A minibinder against an Alba-like domain from Synchytrium

The site posed a problem of mixed chemistry. Along its helices, greasy methionine, isoleucine and leucine side chains lay among polar and charged ones, with more nonpolar surface on neighbouring strands. A binder had to cover the greasy parts while accommodating groups that are costly to take out of water. The target was the DNA/RNA-binding protein Alba-like domain-containing protein from Synchytrium, possibly just one domain of it. Nobody measured binding here: every structure and every effect came from a prediction model.

Target sequence: MENYRQKEVGEDDPPSDPEEIIITVNSKASQVSQQISKLLQDSLCNQANKEVVISGKGIAMNKAITVVELLKRSWNSHSGILNVSTELDSCKAADLWEPVTADLDRIYVIRNTPRIRLRVWTSTP

The starting design, a helical minibinder of 88 residues: GGDSGDAIIDLLLAALKLLLAFALQYGLPEIAKKIREKIEKAAAKMPKKEAEKEVKEALKEIKSELSEEEAEKVEKTLKENIAELASA

Predicted structure:
């Protein structure tokens, strides 16, 4: 799975959309952490208050947390203040269960999968 | 990051956050609430020994709600993630 898909964000970001990085079980935490660090450093150099959202569902939530914790530990405080905001929600999905025989009714099962979203941005000291 | 004392507290806080995610993953909302409270206390400059106790208690509570196989996965994953953070 590719870890570079950008999310179309809501209408609340008129000058630019925040970059969303979706963490999967296959993501490499140190590589993603370095990628985010570069994005934030470049944003500071360009004075473009860039915001990055790191998200993970279910079993990927732990890796999303690890990415952000790695970022915090490696962040150079002389480059600015690193801010982190955490949102916890759930994703609803409908699972369609088709009967083996065509004469039976379909069954829809609604499930909730927990999701973490870590919003990261920089500010001047 | 600060000296080695601050680094250990930061690792223990990270462990609590990882345990919070496990509690949510396994649908344990009351345990998740307790862990969030532990995180808030630890962020207010809790002593290292007390923070270690809070991590051990949170892990024990989660494991008590899981099958043996699930509990082994949680503990293994926690240790791997903490080791990665410690080597960074």
């Amino acid at each position: 799975m590719e870890n570079y898909r950008q999310k179309e964000v809501g209408e609340d970001d008129p000058p630019s959309d925040p970059e969303e990085i979706i963490i999967t079980v296959n993501s490499k935490a140190s590589q993603v952490s370095q990628q985010i660090s570069k994005l934030l450093q470049d944003s500071l150099c360009n004075q473009a208050n860039k915001e990055v959202v790191i998200s993970g569902k279910g079993i990927a939530m732990n890796k999303a947390i690890t990415v952000v914790e790695l970022l915090k530990r490696s962040w150079n405080s002389h480059s600015g203040i690193l801010n982190v905001s955490t949102e916890l929600d759930s994703c609803k999905a409908a699972d369609l269960w088709e009967p083996v025989t065509a004469d039976l009714d379909r069954i829809y099962v609604i499930r909730n999968t927990p999701r973490i979203r870590l919003r990261v941005w920089t500010s001047t000291p | 990051g600060g000296d080695s004392g601050d680094a250990i507290i930061d690792l223990l806080l990270a462990a609590l956050k990882l345990l919070l995610a496990f509690a949510l993953q396994y649908g344990l909302p009351e345990i998740a609430k307790k862990i969030r409270e532990k995180i808030e206390k630890a962020a207010a400059k809790m002593p290292k020994k007390e923070a270690e106790k809070e991590v051990k208690e949170a892990l024990k509570e989660i494991k008590s709600e899981l099958s043996e196989e699930e509990a082994e996965k949680v503990e293994k994953t926690l240790k791997e993630n903490i080791a990665e953070l410690a080597s960074a």

Helix 1 of the binder supplied most of the starting interface, running from A14, against the target's E69, to Q25, against its I59. Helix 4 contributed L85. In each round a script made one or two swaps in the incumbent, the best design so far, and the variant was compared with it. Every swap names a binder residue.

Round 1. K17L was predicted to be strongly deleterious. On helix 1, K17 had leaned on the target's I65 and formed a salt bridge with E69, although it also lay near the like charge of K72. Leucine offered a greasy surface without a charge, and the model could no longer place the binder with confidence. In this design, the salt bridge may have been an anchor that the other contacts could not replace.

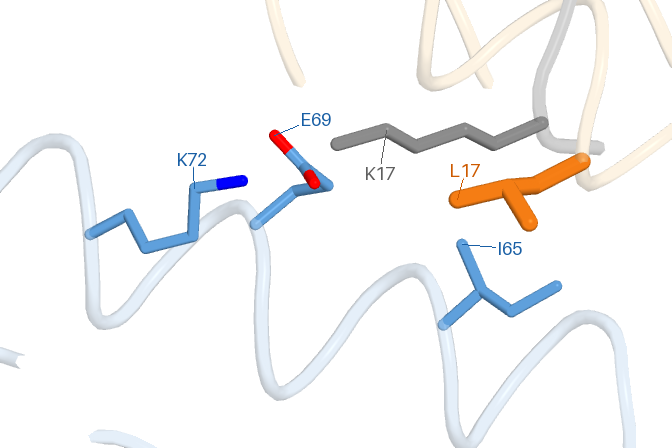
K17L beside the target's I65, E69 and K72, with the old side chain in gray, the new one in orange and target residues in blue. These views use one predicted model apiece and draw its polar contacts as dashes; the text counts only contacts that most of the models share.

Round 2. L18S and E84Y together were predicted to be highly deleterious. L18, on helix 1, had rested against the target's N62 and I65, while E84, on helix 4, only grazed A29, S30, T66 and L70. Serine removed nonpolar surface and tyrosine added a bulky ring. No reliable binding arrangement emerged, and either swap could have been responsible.

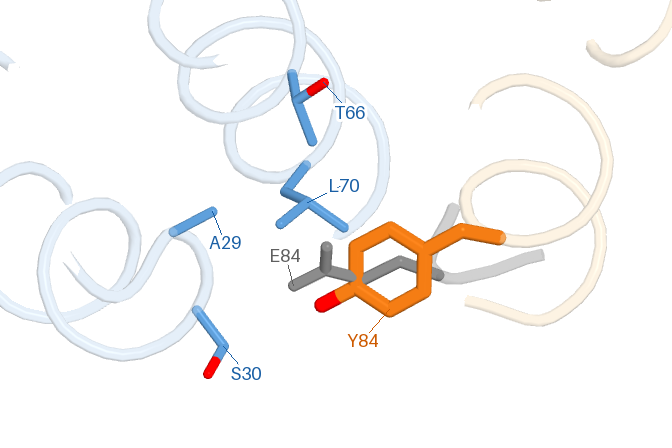
E84Y with the target's A29, S30, T66 and L70.

Round 3. For A14K, the prediction was strongly deleterious. The small A14 of helix 1 had sat directly against the target's E69. A lysine might in principle have paired with that glutamate, but the complex became uncertain. The likely reading was that so close an approach left little room for a long side chain, whatever its charge.

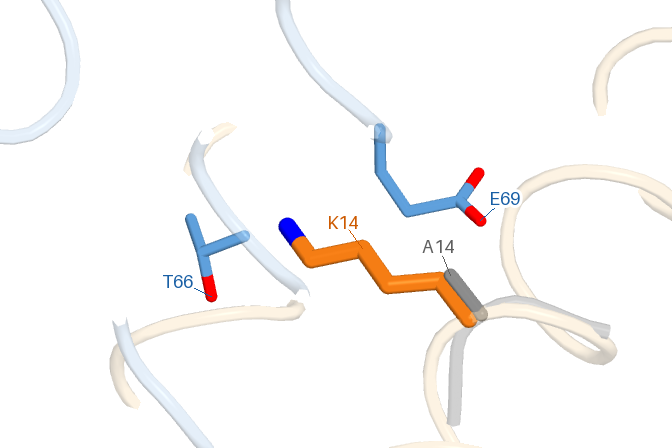
A14K laid onto the earlier design's pose, near the target's T66 and E69.

Round 4. The pair L18T and Q25Y was predicted to be deleterious by a wide margin. Both lay on helix 1, where L18 had covered the target's N62 and I65 and Q25 had touched the loop residue I59. Threonine was shorter and more polar than leucine, and tyrosine bulkier than glutamine. The model settled on no trustworthy placement, and this round could not divide the blame.

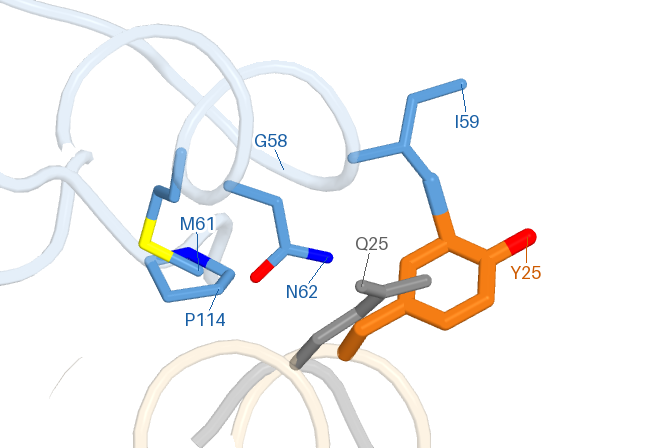
Q25Y with the target's G58, I59, M61, N62 and P114.

Round 5. L85A was predicted to be severely deleterious. L85 had been the main foothold of helix 4, lying across the target's T66, E69 and L70. With just a methyl group there, the binder had no well-defined position. That suggested that helix 4 needed a sizeable nonpolar side chain to reach the target's helix.

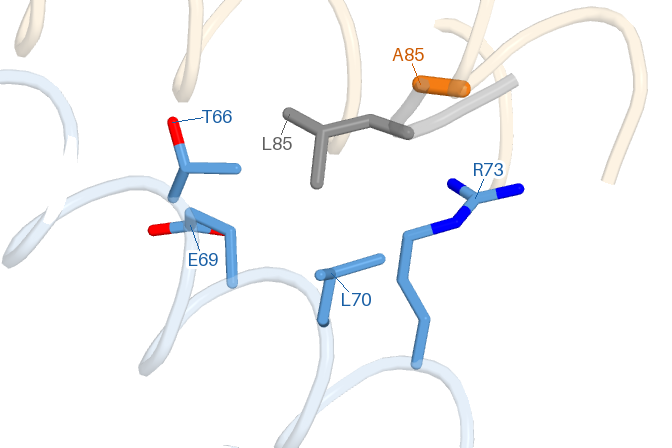
L85A laid onto the earlier design's pose, with the target's T66, E69, L70 and R73.

Round 6. A21Y drew a strongly deleterious prediction. A21, on helix 1, had nestled against the target's M61. An aromatic ring can be a good partner for methionine, but this variant gave no dependable complex. Tyrosine was probably too large for the space between the two proteins.

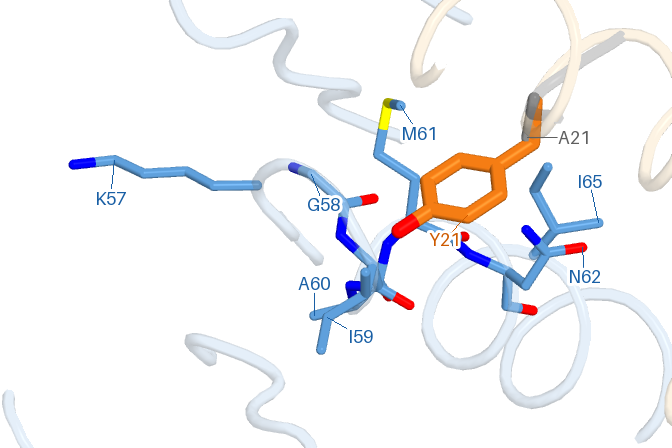
A21Y laid onto the earlier design's pose, among target residues including I59, M61, N62 and I65.

Round 7. L18K was predicted to be very deleterious. It put a charge on helix 1 where leucine had met the target's N62 and I65, neither of which could neutralize it, and the placement became unreliable. As a lone swap, it gave cleaner evidence than rounds 2 and 4 that position 18 preferred a hydrophobic side chain.

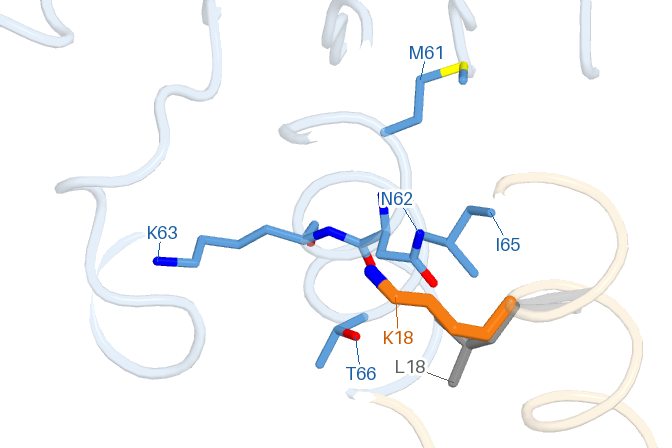
L18K laid onto the earlier design's pose, with the target's M61, N62, K63, I65 and T66.

Round 8. With D10I, the predicted effect was strongly deleterious. D10, early in helix 1, had only brushed the target's R73, yet the variant had no convincing fit to the target. So light a contact hardly explained the size of the loss, though an acid may have suited this positively charged edge better than isoleucine did.

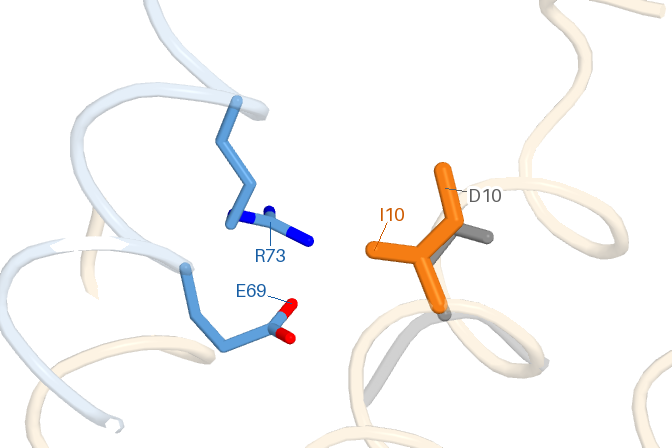
D10I laid onto the earlier design's pose, near the target's E69 and R73.

Round 9. Q25Y, now on its own, was predicted to be highly deleterious. Glutamine on helix 1 had lain against the target's I59, and with tyrosine the model was unsure where the binder belonged. A rigid ring may have fitted that loop less well than a flexible amide. Because this swap sufficed for a large loss, round 4 said little about L18T.

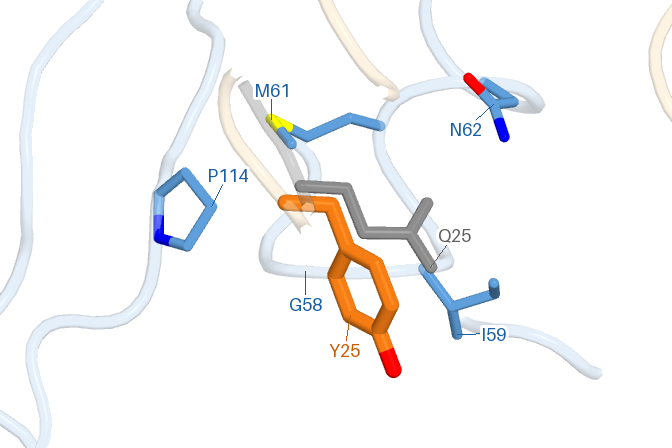
Q25Y with the target's G58, I59, M61, N62 and P114.

Round 10. A strongly deleterious effect was predicted for E84F. The glutamate on helix 4 had made only glancing contact with the target's A29, S30, T66 and L70, and phenylalanine left the complex poorly defined. Those contacts offered no clear explanation. Ring bulk or the loss of charge could have mattered, and either would also have applied to the tyrosine of round 2.

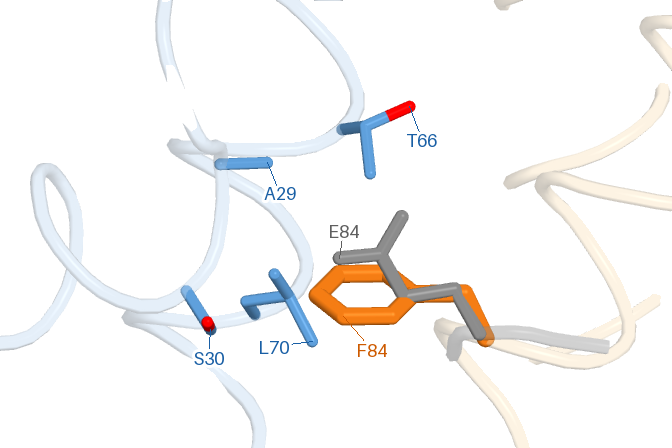
E84F laid onto the earlier design's pose, with the target's A29, S30, T66 and L70.

Round 11. L11E was predicted to be severely deleterious. L11, on helix 1, had scarcely reached the target's R73. Glutamate could have complemented that arginine, but no credible arrangement resulted. The contacts did not account for this, and the leucine may have been supporting the binder's own fold.

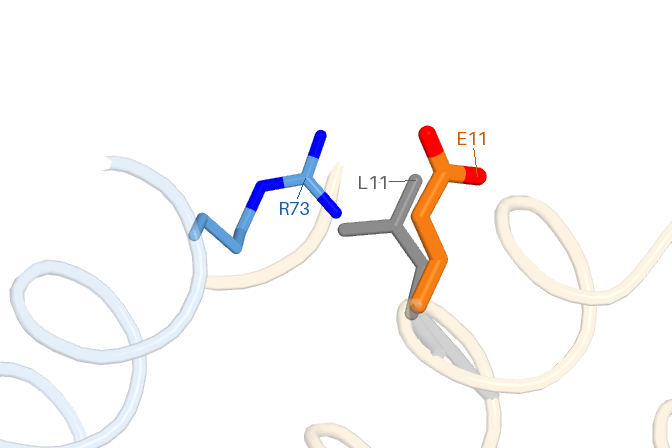
L11E laid onto the earlier design's pose, near the target's R73.

Round 12. L85I was predicted to be beneficial. Like leucine, isoleucine on helix 4 lay against the target's T66 and E69, but it gave up L70 and gained a hydrogen bond to R73 involving the backbone. Elsewhere, the binder's Q25 formed hydrogen bonds to the target's N62 and to the backbone of G58, and the binder's E84 settled against T66. Keeping the nonpolar bulk that alanine lacked, while moving the branch point, apparently reseated the binder. This variant became the incumbent.

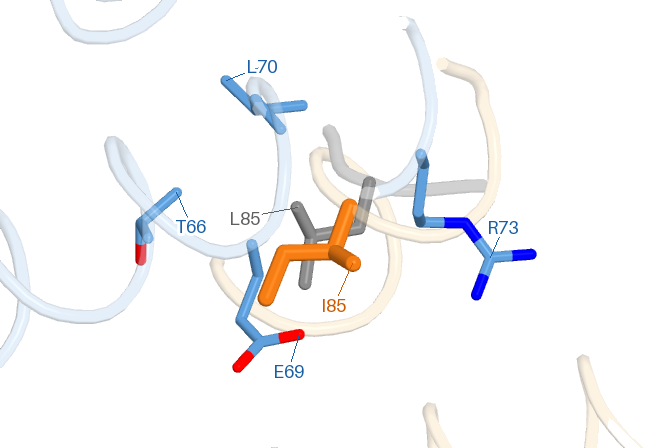
L85I with the target's T66, E69, L70 and R73.

Round 13. For A21V, the prediction was beneficial. Alanine on helix 1 had reached only the target's M61, whereas valine also met N62 and I65. Meanwhile the binder's I85 traded its hydrogen bond with R73 for packing against that residue. Valine seemed to fill a space that alanine left partly empty and tyrosine would have overfilled. The new incumbent carried both L85I and A21V.

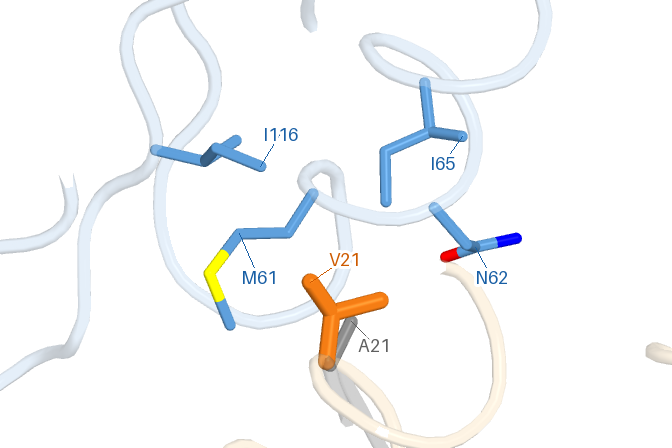
A21V with the target's M61, N62, I65 and I116.

Round 14. K17L and L18I together were predicted to be beneficial. On helix 1, L17 lost the lysine's salt bridge with the target's E69 and its closeness to K72, kept I65, and reached the strand residues T86 and I116. I18 covered N62 and I65 much as leucine had. The binder's D10 now formed a salt bridge with the target's K72, while also coming near the like charge of E69, and the binder's Q25 lost its hydrogen bond to N62. Both swaps entered the incumbent, though neither could be credited separately. K17L had been deleterious in round 1, so its effect evidently depended on context: I18, the two swaps already kept, or both may have let leucine exploit the strands.

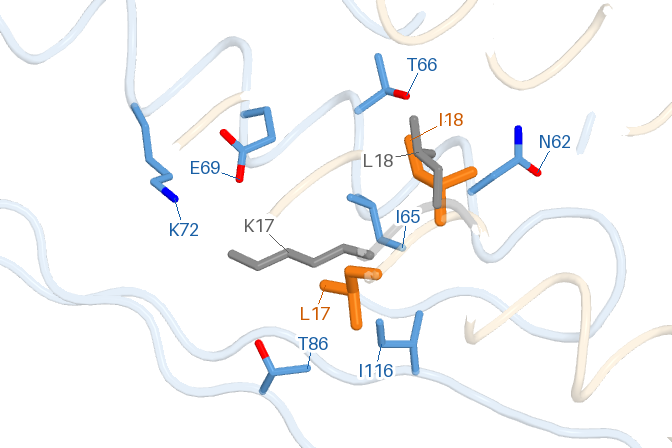
K17L and L18I with the target's N62, I65, T66, E69, K72, T86 and I116.

Round 15. L20I with E84D was predicted to be strongly deleterious. In the incumbent, L20 of helix 1 lay against the target's L88, and E84 of helix 4 against L70. Both swaps preserved chemical character, but one moved a branch and the other shortened an acid, and the model lost confidence in the placement. Reduced reach at either position was a plausible cause. The incumbent stayed.

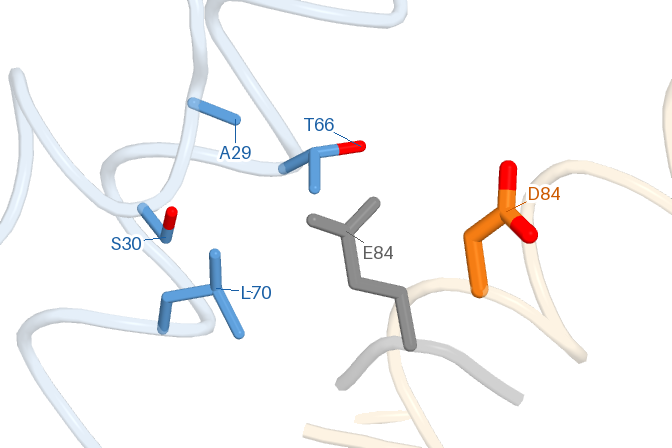
E84D with the target's A29, S30, T66 and L70.

Round 16. I82T was predicted to be highly deleterious. Neither residue at this helix 4 position kept any lasting contact with the target, so the interface did not explain the loss. A smaller, more polar side chain may have loosened the binder's own packing. The swap was not kept.

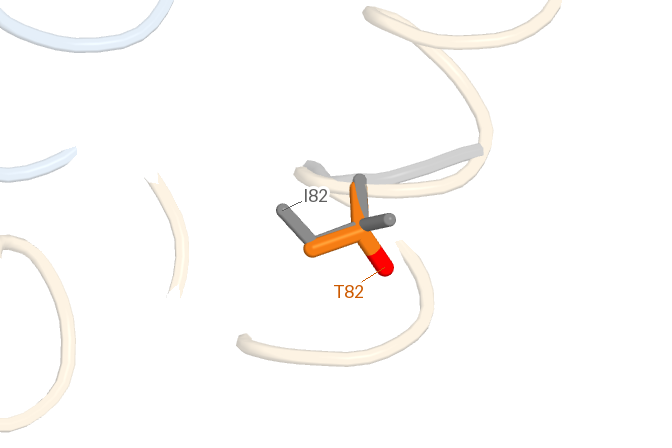
I82T, with no target residue close enough to be drawn.

The best design overall was that of round 14, carrying K17L, L18I, A21V and L85I. It was predicted to be far better than the start, and its interface was modelled with confidence.

Final sequence: GGDSGDAIIDLLLAALLILLVFALQYGLPEIAKKIREKIEKAAAKMPKKEAEKEVKEALKEIKSELSEEEAEKVEKTLKENIAEIASA

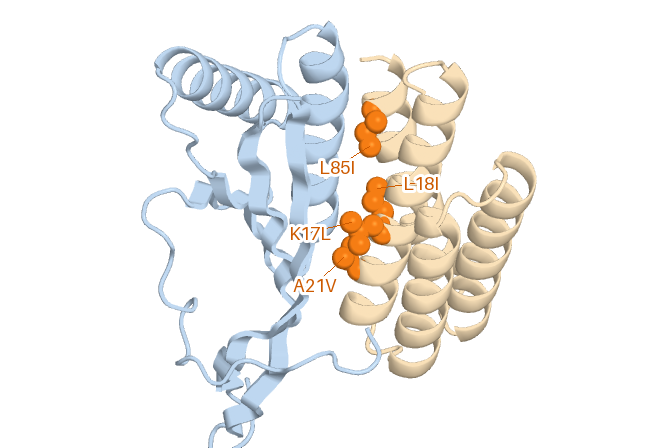
The whole final complex, with the target in pale blue, the binder in pale orange and the side chains that differ from the start as orange spheres.

What, then, did this target want? The predictions favored medium-sized aliphatic side chains on helix 1, with the binder's L17, I18 and V21 gathered around the target's I65, and L17 extending to T86 and I116. Leucine at 17 was favored only alongside the other retained swaps. The binder's L20 and L24 covered the target's L88, with L24 also reaching P114. On helix 4, the predictions favored isoleucine at 85, against the target's T66, E69 and R73. Around these sat the binder's small A14 against E69 and its polar residues: D10 paired with K72, Q25 on I59, N81 hydrogen-bonded to N62, and E84 on L70.

The predictions argued against aromatic rings at binder positions 21, 25 and 84, lysine at 14 or 18, isoleucine at 10 and alanine at 85. They also favored leaving L11 and I82 nonpolar, little as these touched the target. Overall, they favored modest changes of shape and size among side chains that already met the target, each judged in the company of its neighbours.